# Replacements in an antibody Fv modelled against a protease inhibitor I42 family protein

The starting design is an antibody Fv that sits across several strands and adjoining loops of a protease inhibitor I42 family protein from a Sphingobacteriaceae bacterium. All structures and outcomes here are computed predictions, untested by experiment.

Target: MKNLFFIVALFLASCSYQTIKVNDAQPCKVKLNKKFRINLPEDHRTGYTWQLNDEYDKSLLDRMNTVWEGNDNGVYFYFTAVKPGITILNFTSRNYNDINSIKEITIKVSED

Starting design: VH: QVQLQQPGAELVQPGTSVRLSCKASGYSLNLYYIHWVKQRPGQGLEWIGEIVSMFDHVNYNEKFKTKATLTVDKSSSTAYMQLSSLTSEDSAVYYCTRRIFSTFGLNYWGQGTLVTVSA VL: DIQMTQSPASLSASVGETVTITCRASGNIDGLVAWYQQKQGKSPQLLVYNVNFLADGVPSRFSGSESGTQYSLKINSLQPEDFGSYYCQHSFSGGTTFGSGTKLELK

Structure prediction before any mutation:
């Protein structure tokens, strides 16, 4: 009796995103055609929220959704890397016209 | 239009201080890093430091830490650099300059202020 | 601390020639390199950023490249307005370093 063992490789594609935090080493390197997210601390009891300045190089990065995950987890900005190159993401923490913080994250998109 | 306006010249005495101005127009100064650059006659560019007013975040070239003090007046959209204890080595053109958000390249330059330190 | 060693210090060339100016970084700088032109008596002007991206309005006869820690600015078919001084720059969060400069003179 032969036990024929067919291993079906189930590719469980995890939709895990590379998560980048402000204290990570920069430039932050991401792979072409991969999705990533930026996590910033954001506590809504302060009245301040992060906004992405739209002057980054949009030919390199497609901006996806932005999701607030509660006062303890903060906010997530999602992107797809679509072209090799380097750009800076500039974020401002705002309460209307009152700005209390700026964060910059340098992204390097590499092939493969 | 982004513009950085600097006075053309300052004549000063050794041992004194001078405060150089850089008036910004066409944008909100408190969101951008303003850089200061020194150039002695016939010589190259030396980076002095950078400032953005929102966090009182100032970074200096170590060579200039005790020579230069960078400040910003948000109400007048003016960046300032004070040079202290002036000597003949401080005689130079001083530029203010600014990058855009997407790159570290310095896109906008003031016309420069010629500082002459004379006895 | 990253140092940028620029060469040559001076260069004589004729209109229509092609020239190359180089900067060597003392360590890895991840392509965070810009190039500036400064004409006599004028402020510097950005030519190239991030190794090989042309600033707005810069003619395509200018190009940048990298090989390891060496960075180059190439000017094809020199025009009369291209004579002046050139500087490389490394910049990143918290710091900026210029090369010593190259004076490009009409032969």

Binder residues carry H: or L: for the heavy or light chain, and target residues have no prefix. Numbering is sequential along each chain and follows no antibody scheme.

In CDR-H3, H:Arg99 forms a salt bridge with Glu104, H:Phe101 lies against Asn53, Glu55 and Asn90, and H:Ser102 and H:Phe104 meet Ile88. The other heavy-chain loops cover Ile99 and Ile102. The light chain contacts Ile86 and, through H-bonding, charge and packing at L:Asp30, engages Lys108, Lys29 and Pro27. Each mutant is built on and compared with the reference, the best design so far.

(1) Replacing H:Tyr32 with Phe, L:Asp30 with Val and L:Phe92 with Trp is predicted to diminish binding. In the reference, H:Tyr32 hydrogen-bonds to Glu55, L:Asp30 pairs with Lys29 and L:Phe92 touches Gln26. The mutant cannot be placed reliably, but losing both a hydroxyl and a carboxylate plausibly costs these polar links.

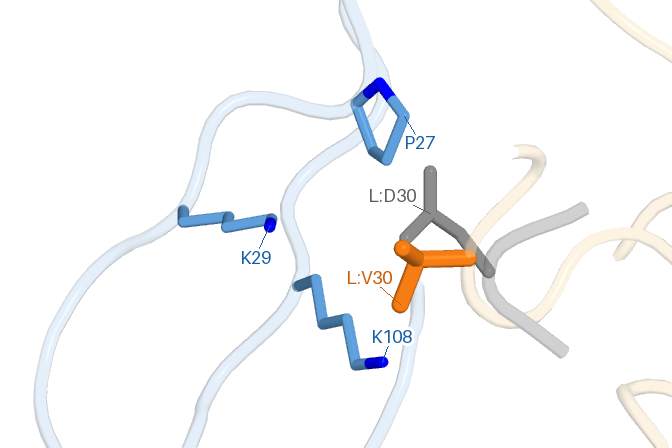
L:Asp30 to Val, with the old side chain gray, the new one orange, and target residues Pro27, Lys29 and Lys108 blue. Only one of the repeated predictions is pictured each time, with dashes for its possible hydrogen bonds; some don't hold up in repeat predictions, and the text doesn't count them.

(2) With H:Ser102 to Gln and L:Gly31 to Ile, predicted affinity falls sharply. The serine rests against Tyr56 while its backbone hydrogen-bonds to that of Ile88, and the glycine grazes Ile86. Larger residues may crowd these close approaches, although no dependable structure shows it.

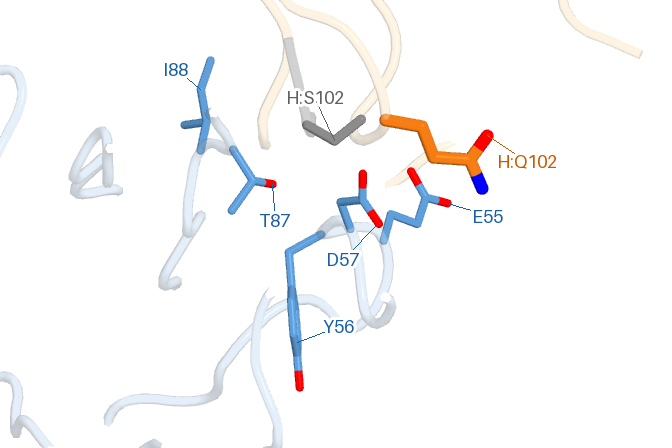
H:Ser102 to Gln, overlaid on the reference pose, near Tyr56 and Ile88.

(3) H:Ser102 to Lys, L:Asp30 to Glu and L:Gly31 to Ala make the modelled interaction much weaker. The same two small residues grow again, and the acid facing Lys29 keeps its charge but lengthens. Crowding is again a reasonable inference, though the binding geometry is uncertain.

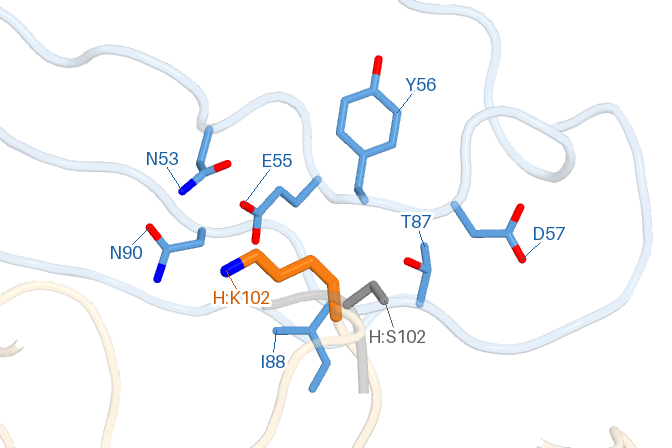
H:Ser102 to Lys near Tyr56, Asp57 and Ile88.

(4) The combination of H:Leu31 to Arg, H:Phe101 to Tyr and L:Asn50 to Thr lowers predicted affinity. The tyrosine gains a hydrogen bond to Asn53 but leaves Asn90. The arginine finds no lasting partner where leucine covered Ile99 and Ile102, and the threonine touches Ile86 without the asparagine's bond to its backbone. These losses appear to outweigh the gain.

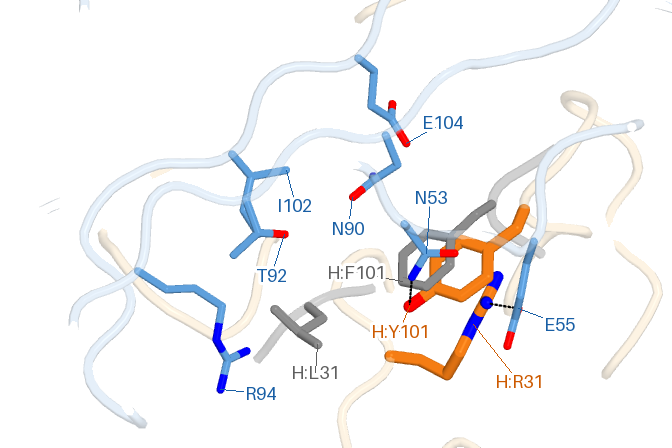
H:Phe101 to Tyr and H:Leu31 to Arg, with Asn53, Asn90 and Ile102.

(5) H:Phe55 to Tyr, H:Arg99 to Pro and H:Phe104 to Lys are predicted to diminish binding greatly. The original residues meet Ser101 and Ile102, Glu104, and Ile88, respectively. The new contacts are unresolved, but proline cannot form the salt bridge, and lysine is probably a poor partner for nonpolar Ile88.

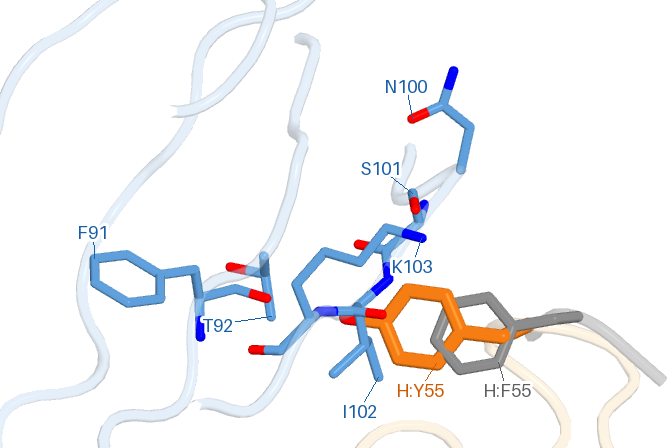
H:Phe55 to Tyr, overlaid on the reference pose, beside Ser101 and Ile102.

(6) After H:Arg99 to Leu and H:Phe101 to Tyr, the modelled interaction gets far weaker. No trustworthy complex emerges. Since the same tyrosine is accommodated in mutant 4, suspicion falls mainly on removing the positive charge opposite Glu104.

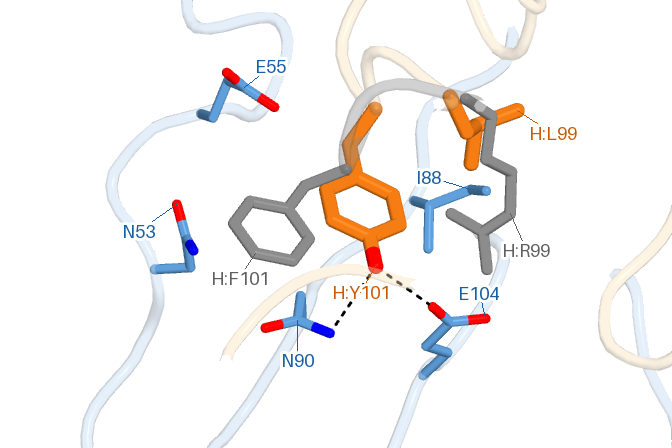
H:Phe101 to Tyr and H:Arg99 to Leu, with Asn53, Asn90 and Glu104.

(7) This mutant carries H:Phe55 to Leu, H:Arg99 to Tyr and L:Leu32 to His, and its predicted affinity falls steeply. It removes the charged partner of Glu104 and makes a side chain that lay on Ile86 more polar. Either could matter, but its placement is too uncertain to tell.

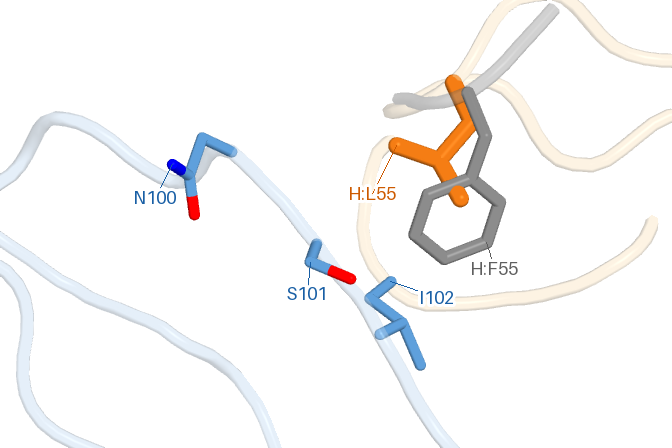
H:Phe55 to Leu, overlaid on the reference pose, near Asn100, Ser101 and Ile102.

(8) H:Leu29 to Ser and H:Phe101 to Leu are predicted to boost binding greatly. H:Leu101 keeps the ring's contacts with Asn53, Glu55 and Asn90 and adds a backbone hydrogen bond to Asn90. H:Ser29 brushes Asn53 and Glu55, where its predecessor had no stable contact. Elsewhere, L:Ser93 gains a hydrogen bond to Glu104, while H:Tyr32 loses Glu55 and H:Leu31 loses Ile99. The smaller side chains may let the loops settle more favorably, though their shares cannot be separated. Both are carried forward.

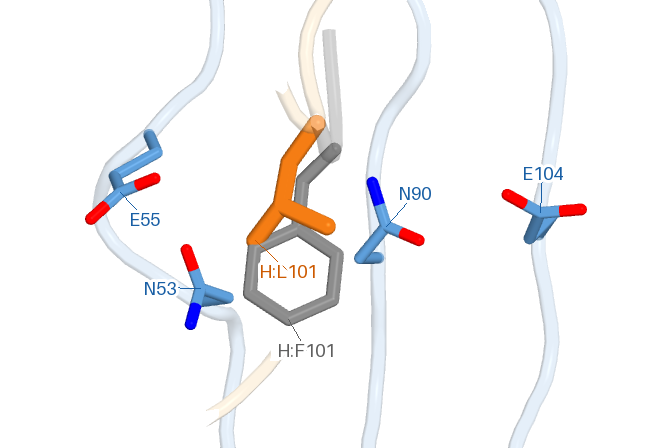
H:Phe101 to Leu among Asn53, Glu55 and Asn90.

(9) With H:Leu31 to Val, H:Phe55 to Ile and H:Asn107 to Ala, predicted affinity rises. The valine meets Ile102, whereas the leucine had shifted to Asn53. The isoleucine keeps Ile99 and Ile102 but not Ser101, and H:Ala107, like the asparagine, has no regular partner. Compact branched side chains may suit this nonpolar patch. The mutant becomes the reference despite losing the H:Val52 contact with Ile102 and both hydrogen bonds gained in mutant 8.

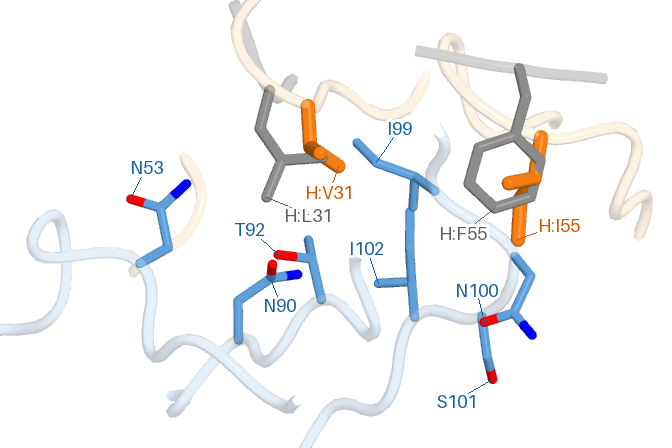
H:Phe55 to Ile and H:Leu31 to Val, with Ile99, Ser101 and Ile102.

(10) H:Arg99 to Tyr, H:Phe104 to Ile and L:Asn50 to Phe leave the modelled interaction much weaker. The new side chains can supply neither the Glu104 salt bridge nor the hydrogen bond to the Ile86 backbone, and the ring over Ile88 is gone. Without a credible model of the complex, these remain likely causes only.

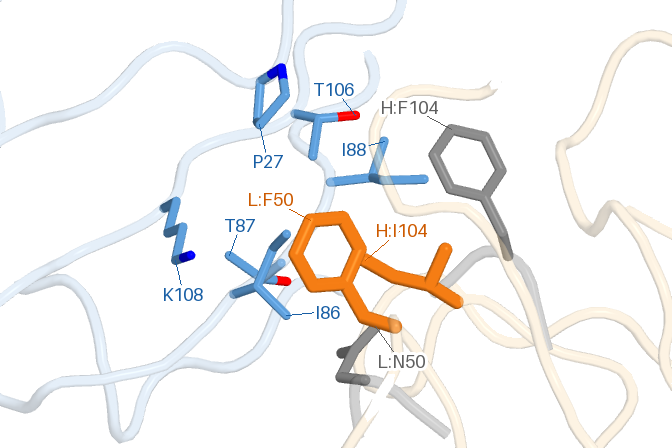
H:Phe104 to Ile and L:Asn50 to Phe around Ile86 and Ile88.

(11) Together, L:Asp30 to Asn and L:Gly31 to Asn cause a large fall in predicted affinity. L:Asn30 still lies against Pro27 but loses the Lys29 salt bridge and the backbone hydrogen bond to Lys108. L:Asn31 only skims Ile86 and Lys108, as glycine did. Because Asn and Asp are similar in shape, the missing charge is the likelier explanation.

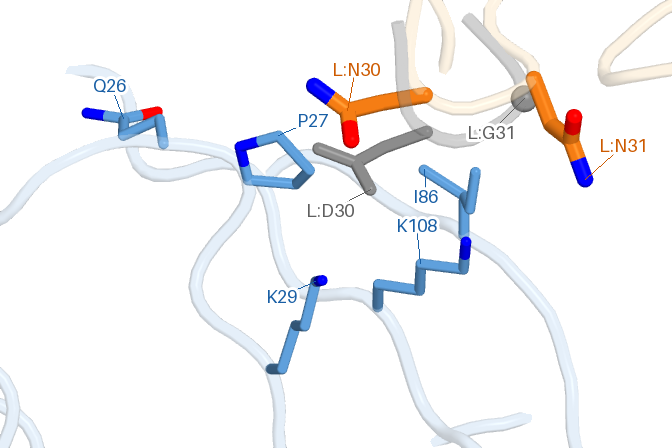
L:Asp30 to Asn and L:Gly31 to Asn, with Pro27, Lys29, Ile86 and Lys108.

(12) H:Tyr33 to Phe with H:Leu101 to Trp is predicted to diminish binding. Lacking the hydroxyl, H:Phe33 still touches Glu104 but no longer hydrogen-bonds to it or to Asn90. The tryptophan keeps the leucine's contacts and adds bonds to Glu55 and, through its backbone, Asn90. Meanwhile, H:Met54 moves from Ile99 to Ile102, H:Val31 leaves Ile102 and H:Ile55 leaves Ile99. The added bonds apparently fail to compensate.

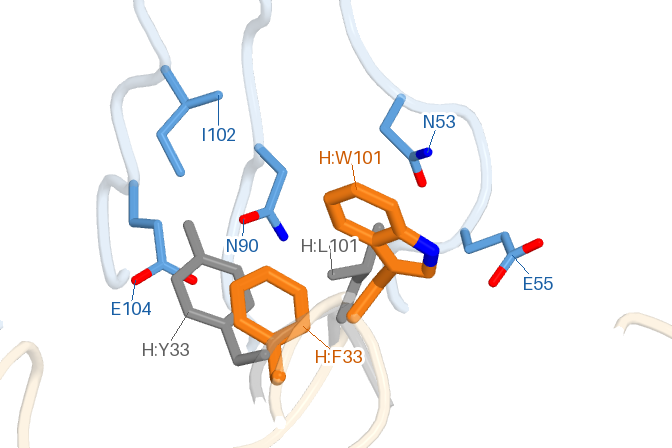
H:Leu101 to Trp and H:Tyr33 to Phe, with Glu55, Asn90 and Glu104.

(13) After H:Asn30 to Asp, H:Ile34 to Leu and H:Met54 to Gly, the modelled interaction gets stronger. H:Asp30 forms a salt bridge with Arg94, where the neutral asparagine had no persistent contact. The glycine gives up most of the methionine's contact with Ile99, and H:Leu34, like the isoleucine, does not engage the target. The new charge pair is the most plausible source of the gain, though it is not tested alone. All three replacements enter the reference.

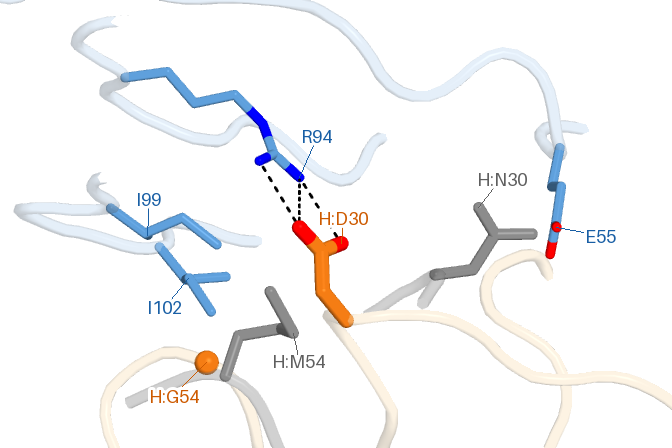
H:Asn30 to Asp and H:Met54 to Gly, with Arg94 and Ile99.

(14) With H:Arg99 to Thr, H:Ser102 to Pro and L:Ser93 to Gly, predicted affinity falls a long way. The mutant's position is unclear, but threonine lacks the charge to pair with Glu104, and proline has no amide hydrogen and may disrupt backbone pairing with Ile88. L:Ser93 has no consistent contact in this reference.

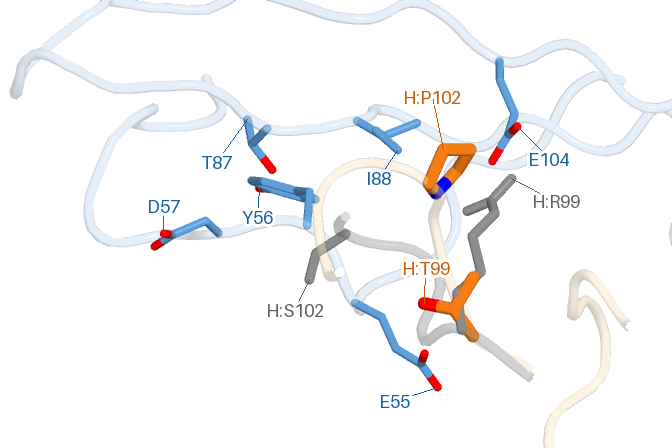
H:Ser102 to Pro and H:Arg99 to Thr, overlaid on the reference pose, with Tyr56, Ile88 and Glu104.

(15) H:Asp56 to Gly and L:Leu32 to Phe weaken the modelled interaction. The heavy-chain position holds no contact in either form. The phenylalanine meets Thr106 instead of Ile86, L:Asp30 loses its bonds to Lys29 and Lys108, and L:Asn50 loses its bond to Ile86. The larger ring may displace the neighboring light-chain residues.

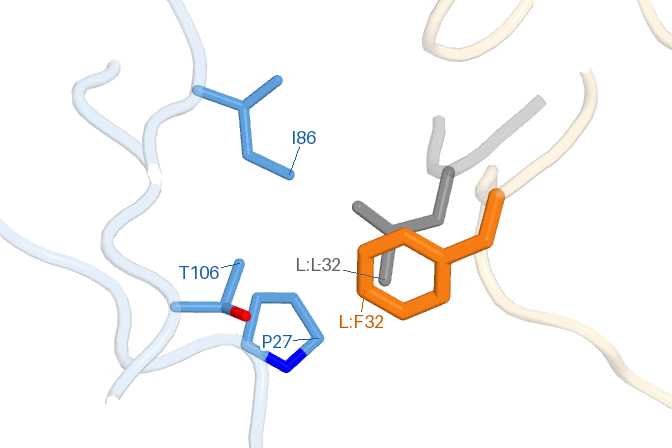
L:Leu32 to Phe near Pro27, Ile86 and Thr106.

(16) Pairing L:Leu32 to Phe with L:Gly94 to Ser is predicted to diminish binding severely. The ring reaches Thr106 while keeping Ile86, yet L:Asp30 again loses both lysines. Neither L:Gly94 nor its replacement engages the target, so the contacts do not explain the larger drop.

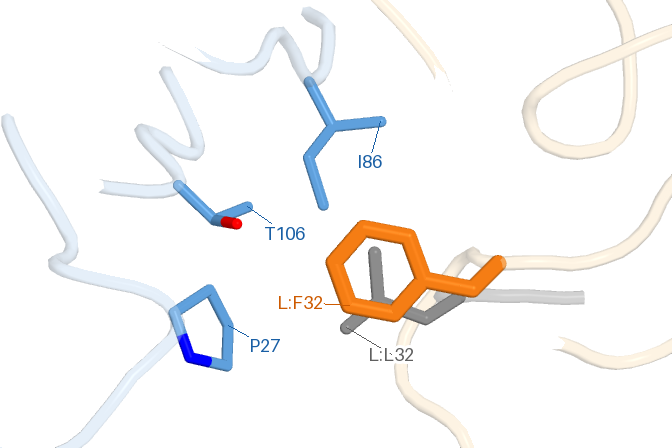
L:Leu32 to Phe, shown with Pro27, Ile86 and Thr106.

(17) For H:Gly105 to Ala with L:Leu32 to Phe, predicted affinity falls. The alanine, like the glycine, makes no stable contact. The ring now spans Ile86, Ile88 and Thr106, but H:Ile55 leaves Ile99 and the L:Asp30 bonds break once more. That loss recurs in all three L:Phe32 mutants, suggesting that the ring is responsible.

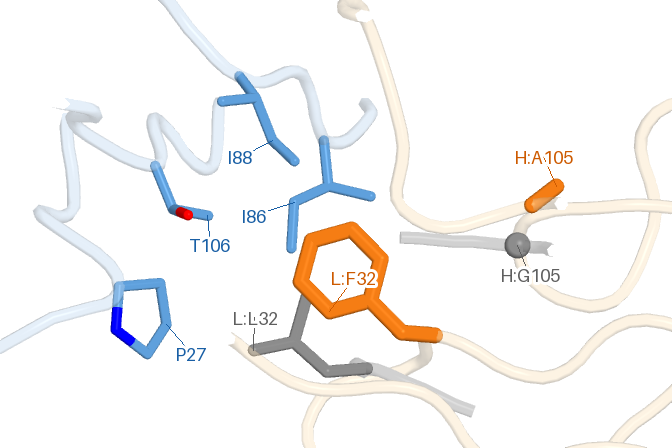
L:Leu32 to Phe and H:Gly105 to Ala, with Ile86, Ile88 and Thr106.

(18) With H:Tyr27 to Arg, H:Phe104 to Tyr and L:Gly31 to Thr, the modelled interaction gets weaker. The arginine loses the tyrosine's hydrogen bond to Glu55 and forms no salt bridge despite its complementary charge. H:Tyr104 still covers Ile88. The threonine lacks the glycine's faint contacts, and the adjacent L:Asp30 loses its bond to Lys108. The two missing hydrogen bonds may account for the decline.

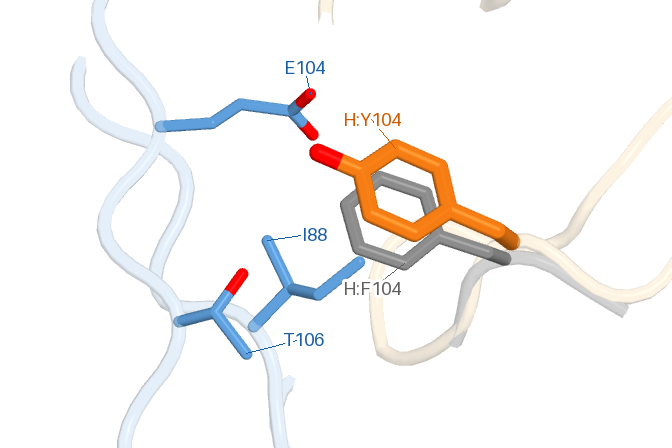
H:Phe104 to Tyr near Ile88, Glu104 and Thr106.

The best design overall is mutant 13, which also carries the replacements of mutants 8 and 9. Its interface is modelled with confidence, and its predicted binding is much stronger than that of the starting design.

Final design: VH: QVQLQQPGAELVQPGTSVRLSCKASGYSSDVYYLHWVKQRPGQGLEWIGEIVSGIDHVNYNEKFKTKATLTVDKSSSTAYMQLSSLTSEDSAVYYCTRRILSTFGLAYWGQGTLVTVSA VL: DIQMTQSPASLSASVGETVTITCRASGNIDGLVAWYQQKQGKSPQLLVYNVNFLADGVPSRFSGSESGTQYSLKINSLQPEDFGSYYCQHSFSGGTTFGSGTKLELK

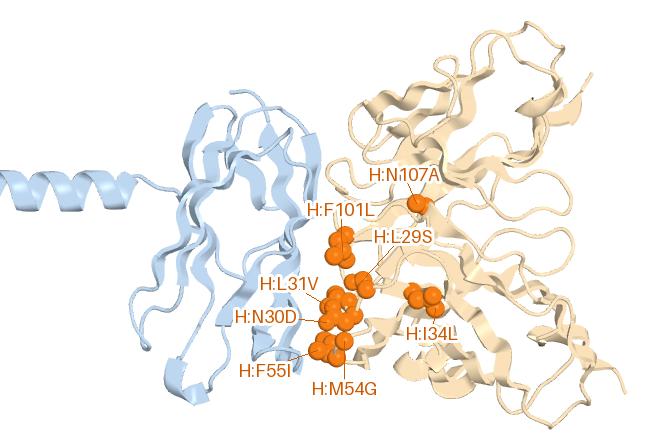
The final complex, with the target pale blue, the binder pale orange and side chains that differ from the start as orange spheres.

Because every mutant combines replacements, preferences at single positions are inferences. The predictions favor three charge pairs: H:Arg99 with Glu104, L:Asp30 with Lys29 and H:Asp30 with Arg94. They also favor hydrogen-bonding side chains at H:Tyr27 for Glu55, H:Tyr33 for Asn90 and Glu104, and L:Asn50 for the Ile86 backbone. The preferred packing is mostly aliphatic and moderate in size, with H:Val31 and H:Ile55 at Ile102, H:Leu101 at Asn53, Glu55 and Asn90, and L:Leu32 at Ile86, alongside the H:Phe104 ring at Ile88. The predictions argue against removing the paired charges, enlarging H:Ser102 or L:Gly31, and putting a ring in place of L:Leu32, where extra packing comes with the loss of nearby polar bonds.